A binder for this site on pyridoxine 5'-phosphate synthase from Alphaproteobacteria faces a mixed chemical problem: it must cover oily helical surfaces while accommodating the histidines and charged side chains around them.

The target sequence: MSRYIKLGVNIDHVATLRNARGGNYPNVVQSAKVAEQSGADSITVHIREDRRHINETDLENLLDTINVPLNLEIAAKEETVAIALKNQPKSVCFVPENRQEITTEGGLDVKKNFNHLKQMIDPMLKTDIKISLFIDPSEEQLYATKDLGVNTIELHTGAYANAFEKNIDLEFELNRLQSSAMLAEDLSLNCHAGHGLNFENVVSIAKIKNILELNIGHFIIADSIFNGLQNSIQKMKNIINEASK

The starting minibinder, 93 residues long: MLEFPNVTDEMSLEEQAAKIAAYAKAIKDQKGEMTPEEYAAHLRELRRLYQKFEEAVDDAGDDDEDERLLEALLVAVARNILGDNDDLLHHHH

Predicted complex (target, then binder):
């Protein structure tokens, strides 16, 4: 029985390019509309404290324009939580922005920062916003996430992506992701995955039964420089759909 | 005749990024002297080098300096491959 895996497209680097050029191009809102029309099931943007990617005006315009859910990535900071509460995106994903928040693998260190995360998350749990955490594929971080009252995770696929590129320890890293997705199901956590995924390495991740959504950003935007955003997203979507059969 | 650059894993990330950015500029500067087939081959090689560099940065475990280097390279590649007012919406050869 085939299943459908959602594709979330992170368009942060469209904003990065626009900011570096100093004008209006590439257009962030138009890129989001093209991504939606090309098969993205959600649009992901990260509003950083330094506004290196999108700003508050971009967020407002995106929410006014797109029909698919917006997934807002933020650090666990009072300012960024306030922005999320003001704008009410369909979902928020907590991501690390500094060394105190991050594991050596690259995910949010939930266990180390449990009390702070709980303080930031608790007021959001009273809203309709769906909350996820970007975490390592490890039991320790999954249990800590469940204990916060959050019902969705995004597994950091970076170690897998590196293993795929180097062809070293690939089976081990893939098994870590499979085991974490199974544990997520046992804990009643919705399981997403992302980071470092491309046309080649996404195939094995899409075959992991319990993963509901893949989030892909930089690779799609970089490929779109050469092939156009519509073509890049359609190709990724087709690969995911074929692999999930 | 523009040649494929030598970019190796032994080079620092800064050195790799600099070589890839210089190659993107050389492709732009010499486009008018290339056949369509030569240009397409150079774009394929640039894309391959960029993707390999992205994979090397991802190995750094979300080091902010390395992520900024990747973003700077994205800007440099886009500046040389896209026109000034071009969007990411168009298919480029």
């Amino acid at each position: 029985m085939s299943r459908y895996i959602k594709l979330g497209v992170n368009i942060d680097h469209v904003a990065t390019l626009r900011n570096a050029r100093g004008g209006n191009y590439p257009n962030v809102v138009q890129s989001a509309k093209v991504a939606e029309q090309s098969g993205a099931d959600s649009i992901t943007v990260h509003i950083r404290e330094d506004r290196r990617h999108i700003n508050e005006t971009d967020l407002e315009n995106l929410l006014d324009t797109i029909n698919v859910p917006l997934n807002l990535e933020i650090a666990a900071k009072e300012e960024t939580v306030a922005i999320a509460l003001k704008n009410q995106p369909k979902s928020v994903c907590f991501v690390p922005e500094n060394r105190q928040e991050i594991t050596t693998e690259g995910g949010l260190d939930v266990k180390k920062n449990f009390n702070h995360l709980k303080q930031m998350i608790d007021p959001m749990l009273k809203t309709d916003i769906k909350i996820s955490l970007f975490i390592d594929p490890s039991e320790e971080q999954l249990y800590a996430t469940k204990d916060l009252g959050v019902n969705t995770i995004e597994l950091h696929t970076g170690a897998y992506a590196n293993a795929f590129e180097k062809n070293i320890d690939l089976e081990f890293e893939l098994n870590r992701l499979q085991s974490s997705a199974m544990l997520a199901e046992d804990l009643s956590l919705n399981c997403h995955a992302g980071h470092g995924l491309n046309f080649e390495n996404v195939v094995s991740i899409a075959k992991i039964k319990n993963i509901l959504e893949l989030n892909i950003g930089h690779f799609i935007i970089a490929d779109s420089i050469f092939n156009g955003l519509q073509n890049s997203i359609q190709k990724m979507k087709n690969i995911i759909n074929e692999a999930s059969k | 005749m523009l040649e494929f650059p030598n970019v190796t894993d032994e080079m620092s990330l800064e050195e790799q990024a600099a070589k890839i950015a210089a190659y993107a500029k050389a492709i732009k500067d010499q486009k008018g002297e290339m056949t369509p087939e030569e240009y397409a081959a150079h774009l394929r090689e640039l894309r391959r080098l960029y993707q390999k560099f992205e994979e090397a940065v991802d190995d750094a475990g979300d080091d902010d300096e390395d992520e900024r280097l990747l973003e700077a390279l994205l800007v440099a590649v886009a500046r040389n491959i896209l026109g000034d007012n071009d969007d990411l919406l168009h298919h480029h050869h």

All structures and outcomes here are computed predictions, with no lab measurement behind them. Each candidate mutates the working design, meaning the best binder so far.

## Candidate 1: helix 3 and the tail

Variant E71W+L74S+H91Q behaves as a severely compromised binder in the prediction. No reliable pose emerges, leaving only the old contacts as clues. Binder E71 forms a salt bridge with target R52, L74 nestles among target H13, L17, H218, A222 and I225, and H91 touches target N227. Losing both the bridge and the leucine's packing is plausibly costly.

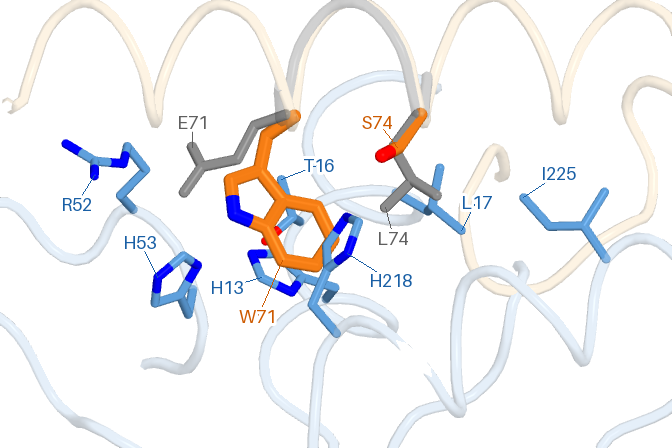
E71W and L74S laid onto the earlier pose near target H13, R52 and I225, with old side chains gray, new ones orange and target residues blue. Each close-up shows one of several predicted models, with close polar atoms joined by dashes; the description keeps to bonds found in a majority of the models.

## Candidate 2: similar side chains

When introduced, R47K+L74I+N85D is predicted to impair binding. Binder K47 keeps the salt bridge to target D223, and position 85 stays peripheral. Isoleucine at 74 trades target L17 for I221, while binder E71 loses target H13. Altered packing may be responsible, though no mutation is isolated.

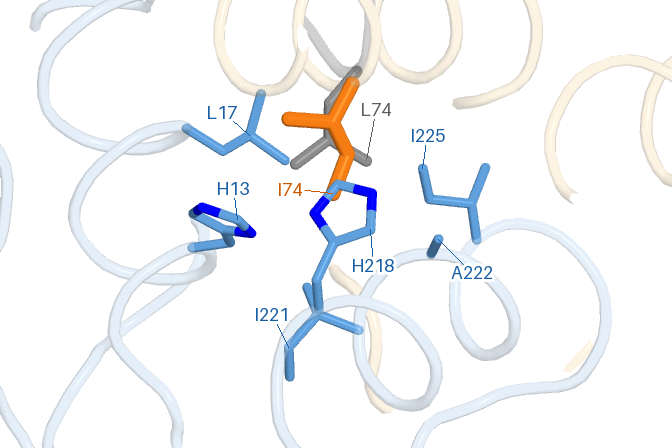
L74I among target H13, L17, I221 and I225.

## Candidate 3: leucine to valine

The L70V variant's modelled grip is looser than before. Both side chains rest against target H218 from helix 3, so the contacts alone don't explain the decline.

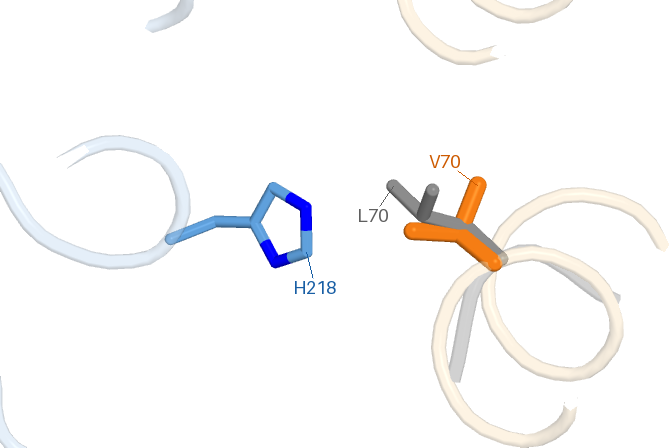
L70V beside target H218.

## Candidate 4: rearranging charges

With E55R+D58Y+R68A+L88H, the computed outcome is essentially no change. The pose shifts, with binder R55 forming a salt bridge to target E165 and Y58 leaning on target H195. Meanwhile, A68 gives up the bridge to target D50, and H88 loses the leucine's hydrophobic contacts. Gains and losses may cancel.

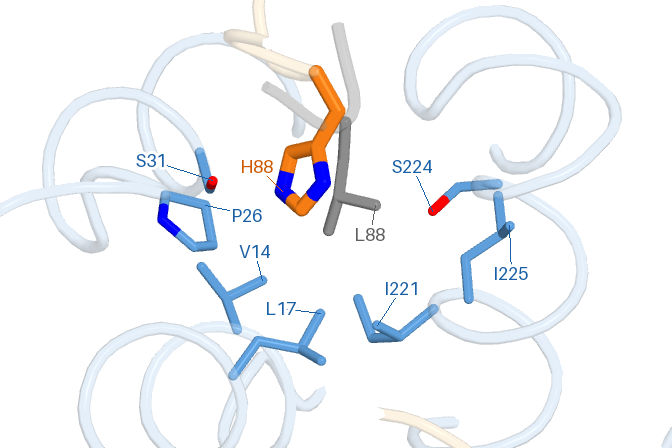
L88H near target L17, P26 and I225.

## Candidate 5: helix 2 and the tail

E55D+D59T+L88M is predicted to preserve affinity. Binder D55 still puts a negative charge beside target E165, and T59 loses the salt bridge to target K166. In the tail, M88 keeps the leucine's contacts and also reaches target I221 and S224. The starting sequence remains the working design.

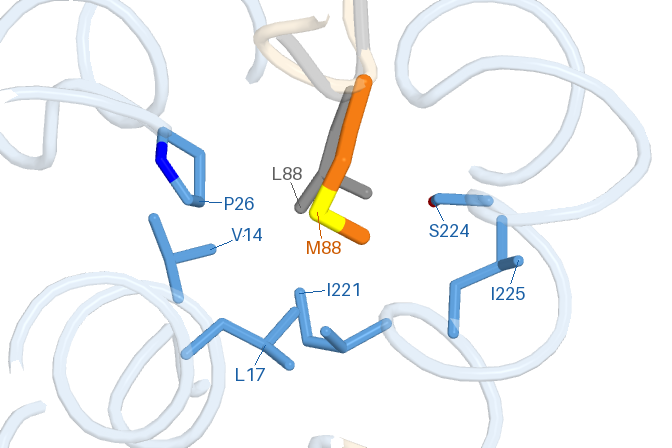
L88M near target I221, S224 and I225.

## Candidate 6: three acids on helix 2

Here E54I+E55T+D59A raises predicted binding. Binder T55 keeps the hydrogen bond to target N198 without placing an acid beside target E165. I54 and A59 shed polar bonds but still touch target H218 and N162, respectively, and binder Q51 gains a hydrogen bond to target D223. Reduced repulsion may contribute, though the credit belongs to the set. This becomes the working design.

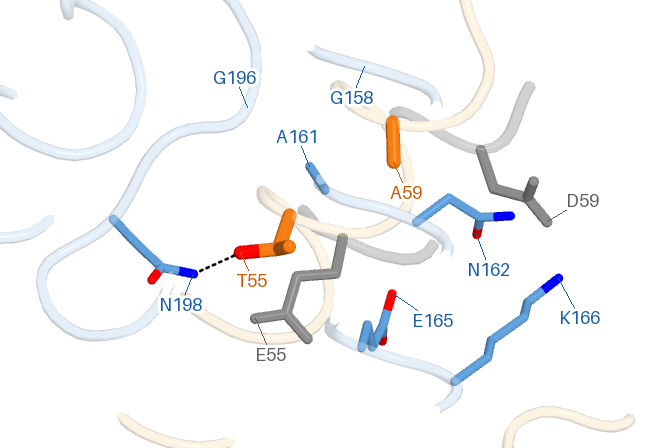
E55T and D59A near target N162, E165, K166 and N198.

## Candidate 7: both helices and the tail

Variant L46H+E71D+D86E+H92Y is modelled as a weaker binder. Binder D71 retains the bridge to target R52, E86 keeps its backbone bond to target R21, and both H46 and Y92 touch target F226. Polar histidine may suit that phenyl ring less well than leucine, but the cause is unresolved.

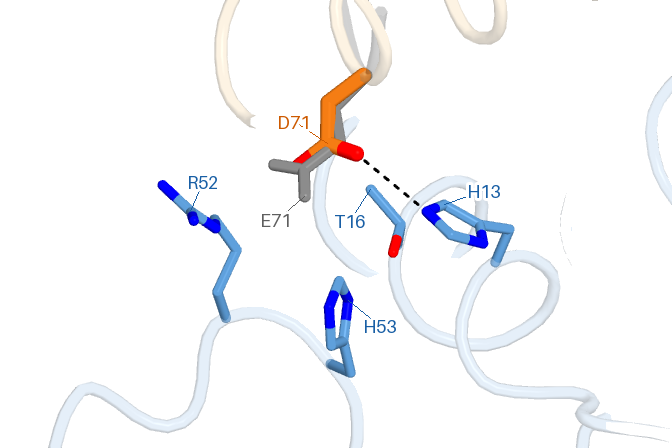
E71D near target H13, T16 and R52.

## Candidate 8: like-charge swaps and a histidine

Introducing R47K+E71D+L88H has no appreciable effect on predicted binding. Binder K47 and D71 preserve the salt bridges to target D223 and R52, suggesting that charge matters more than exact shape there. H88 barely reaches the target, but new packing by its tail neighbours may compensate.

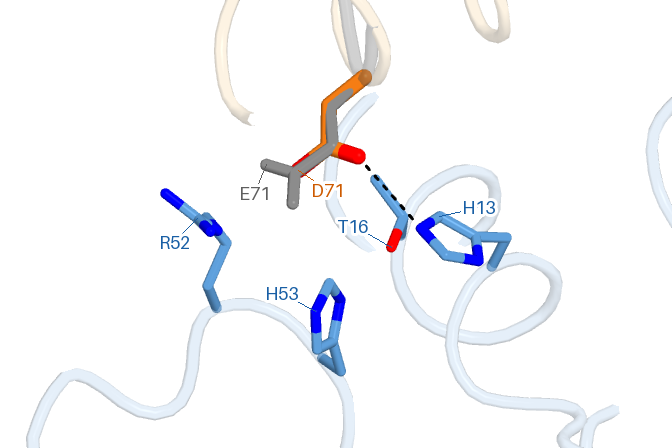
E71D beside target H13, R52 and H53.

## Candidate 9: leucine to methionine

The L88M variant's expected grip is no tighter or looser than before. Methionine exchanges target I225 for S224 and keeps the backbone hydrogen bond to target L229. Position 88 appears tolerant, and the working design keeps its leucine.

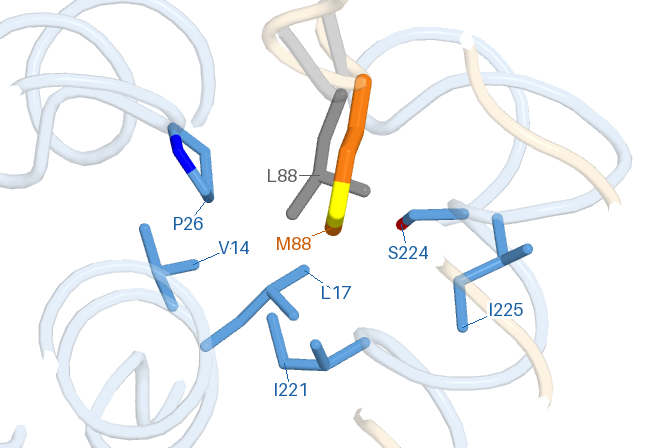
L88M near target P26, S224 and I225.

## Candidate 10: an aspartate in the tail

The mutation is D86M, and the computed outcome is an improvement. Aspartate holds target R21 through its backbone, whereas methionine lays its side chain against target L17 and P26. Binder N85 picks up a hydrogen bond to R21. Covering a nonpolar patch while keeping the arginine engaged probably explains the gain, and M86 is carried forward.

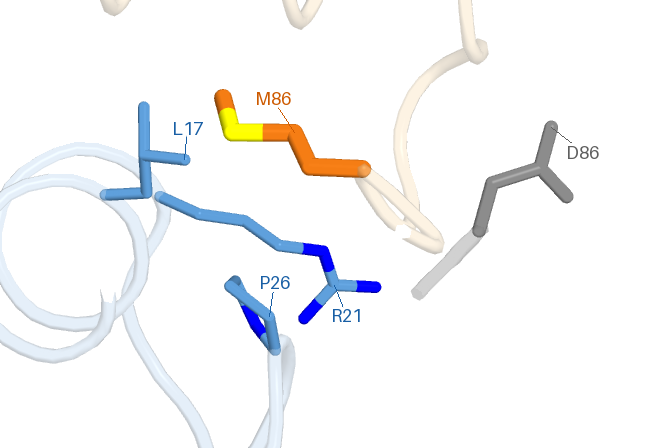
D86M near target L17, R21 and P26.

## Candidate 11: mostly helix 2

Y50I+Q51M+T55Q+R79Y, compared with the working design, is predicted to enhance affinity. Binder M51 gives up a hydrogen bond but spreads across target F219, A222 and D223, while I50 stays against target F226. Q55 touches target E165, and Y79 makes no lasting contact. Elsewhere, binder D58 gains a hydrogen bond to target H218. Better nonpolar fit is plausible, though individual contributions are unknown. All four mutations join the working design.

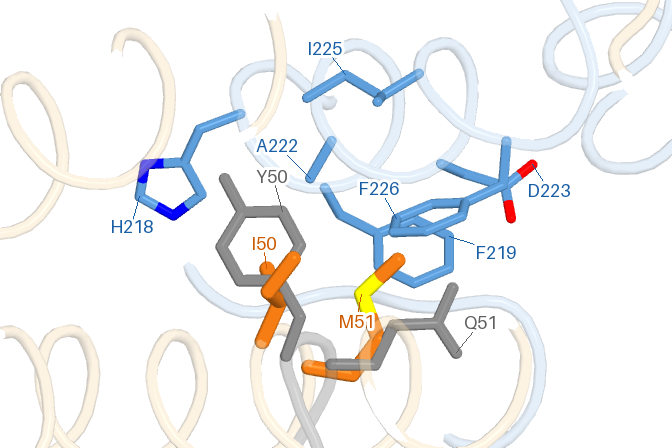
Q51M and Y50I near target F219, A222, D223 and F226.

## Candidate 12: a serine and two leucines

Here E67S+A78L+N85L sharply lowers predicted binding, leaving no dependable pose. In the working design, helix 3 presses the small A78 against target L17 and I225, where leucine may not fit. However, N85L also removes a side chain that hydrogen-bonds to target R21, and E67S removes a charge near target R52.

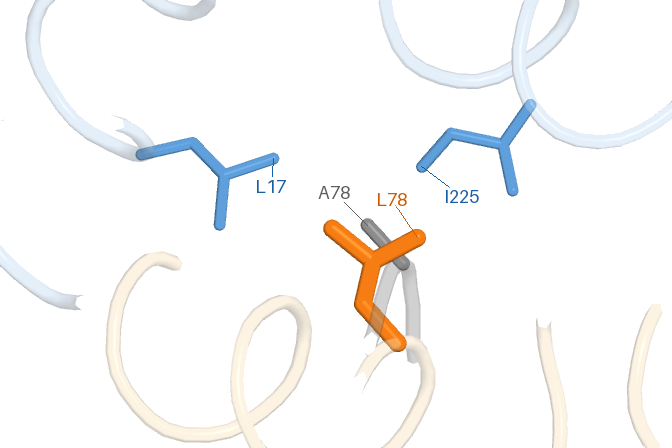
A78L with target L17 and I225.

## Candidate 13: glutamates and histidines

Variant R47E+D58E+L88H+L89H is predicted to be a much poorer binder. Reversing the charge at 47 turns a salt bridge with target D223 into likely repulsion. Binder E58 keeps its hydrogen bond but loses packing, and neither tail histidine holds the target. Since L88H is tolerated in other combinations, suspicion falls more on the reversal or on losing both leucines together.

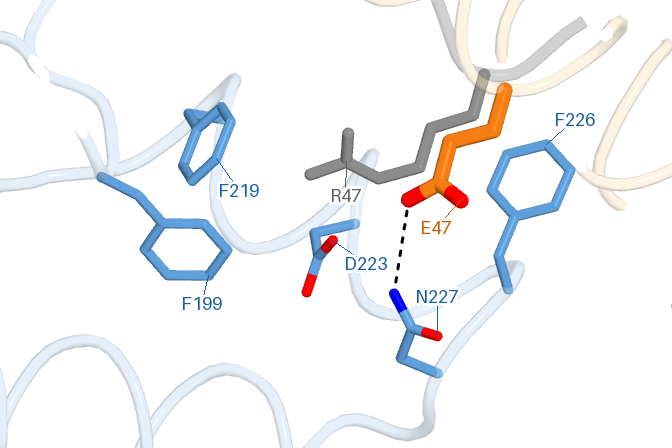
R47E near target D223, F226 and N227.

## Candidate 14: aspartate to tryptophan

On its own, D64W impairs modelled binding. On helix 3, the aspartate pairs with target R48 and R52. Tryptophan instead lies against target E97, N98, R99 and I102, and binder R68 loses its bridge to target D50. The new packing apparently cannot repay the lost charge pairs.

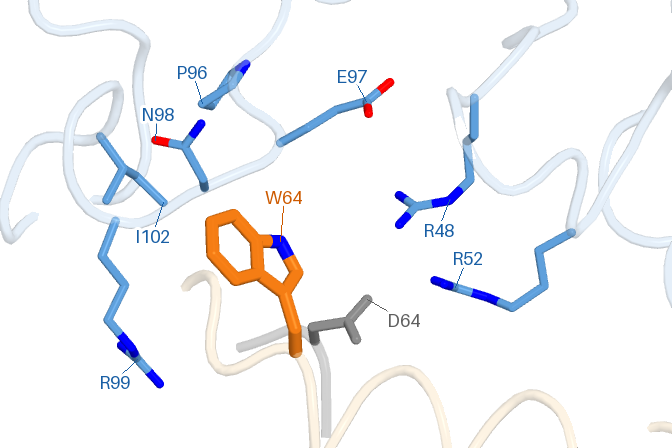
D64W near target R48, R52, R99 and I102.

## Candidate 15: alanine to glycine

The A59G variant's predicted grip is about the same as before. Removing the methyl group leaves only a glancing touch on target N162, suggesting that this helix 2 contact contributes little. Alanine stays.

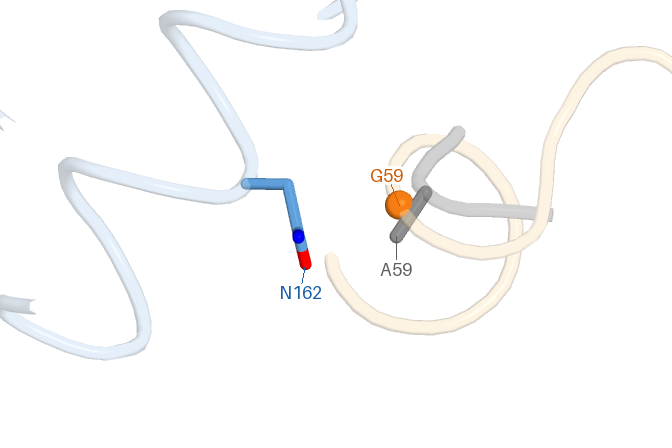
A59G beside target N162.

## Candidate 16: two acids and an isoleucine

With D58R+E67V+I81L, the computed outcome is a steep decline, without a trustworthy pose. In the working design, D58 fits against target H195 and G196 and hydrogen-bonds to target H218, a setting that may not suit a long cation. Binder I81 rests on target I225 and E67 grazes target R52, so those changes could matter too.

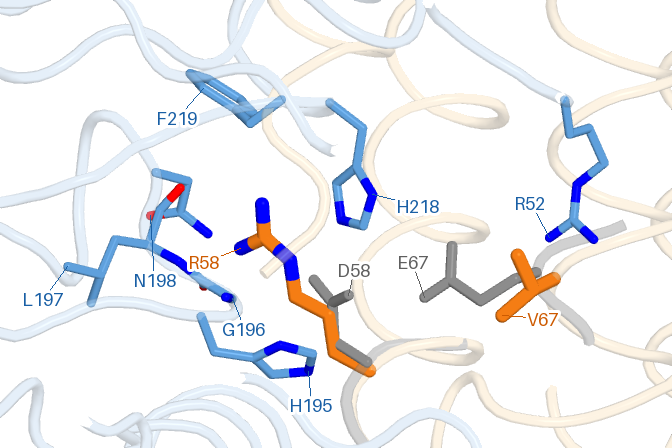
D58R and E67V laid onto the earlier pose near target R52, H195, G196 and H218.

## What this target wants

The best design is candidate 11, carrying Y50I+Q51M+E54I+E55Q+D59A+R79Y+D86M relative to the start. It has a confidently modelled interface and far better predicted binding than the starting binder.

Its sequence: MLEFPNVTDEMSLEEQAAKIAAYAKAIKDQKGEMTPEEYAAHLRELRRLIMKFIQAVDAAGDDDEDERLLEALLVAVAYNILGDNMDLLHHHH

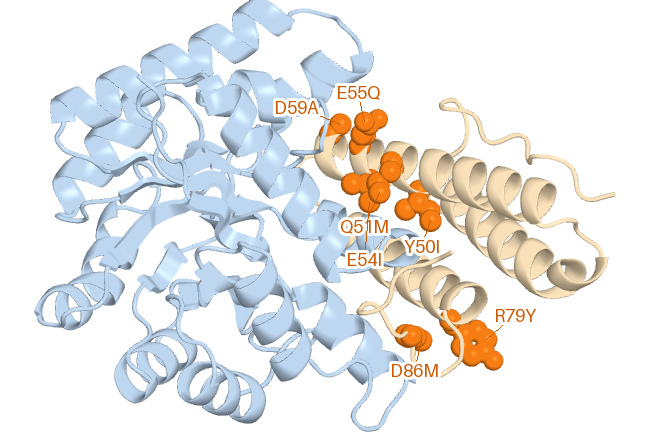
The final complex, with the target pale blue, the binder pale orange and side chains that differ from the start as orange spheres.

The predictions favor nonpolar coverage of the target's helices. Binder L43, L46, I50 and M51 cover the stretch from target F219 to F226, while L74, V75, A78 and I81 face the surface around target H13, L17 and I225. Single mutations support leucine over valine at binder position 70 and methionine over aspartate at 86.

Around that core, they favor matched charges: a cation at binder 47 for target D223, and acids at binder 64 and 71 for the target's R48 and R52 patch. The best design also keeps D58 by the target's histidines and a neutral residue at 55 beside target E165. Binder positions 59 and 88 appear more forgiving.

The predictions argue against trading the salt bridges at binder 64 for aromatic bulk. With less certainty, because these mutations come in groups, they also discourage charge reversal at 47 or 58, tryptophan at 71, serine at 74, extra bulk at 78, and replacing both tail leucines with histidine.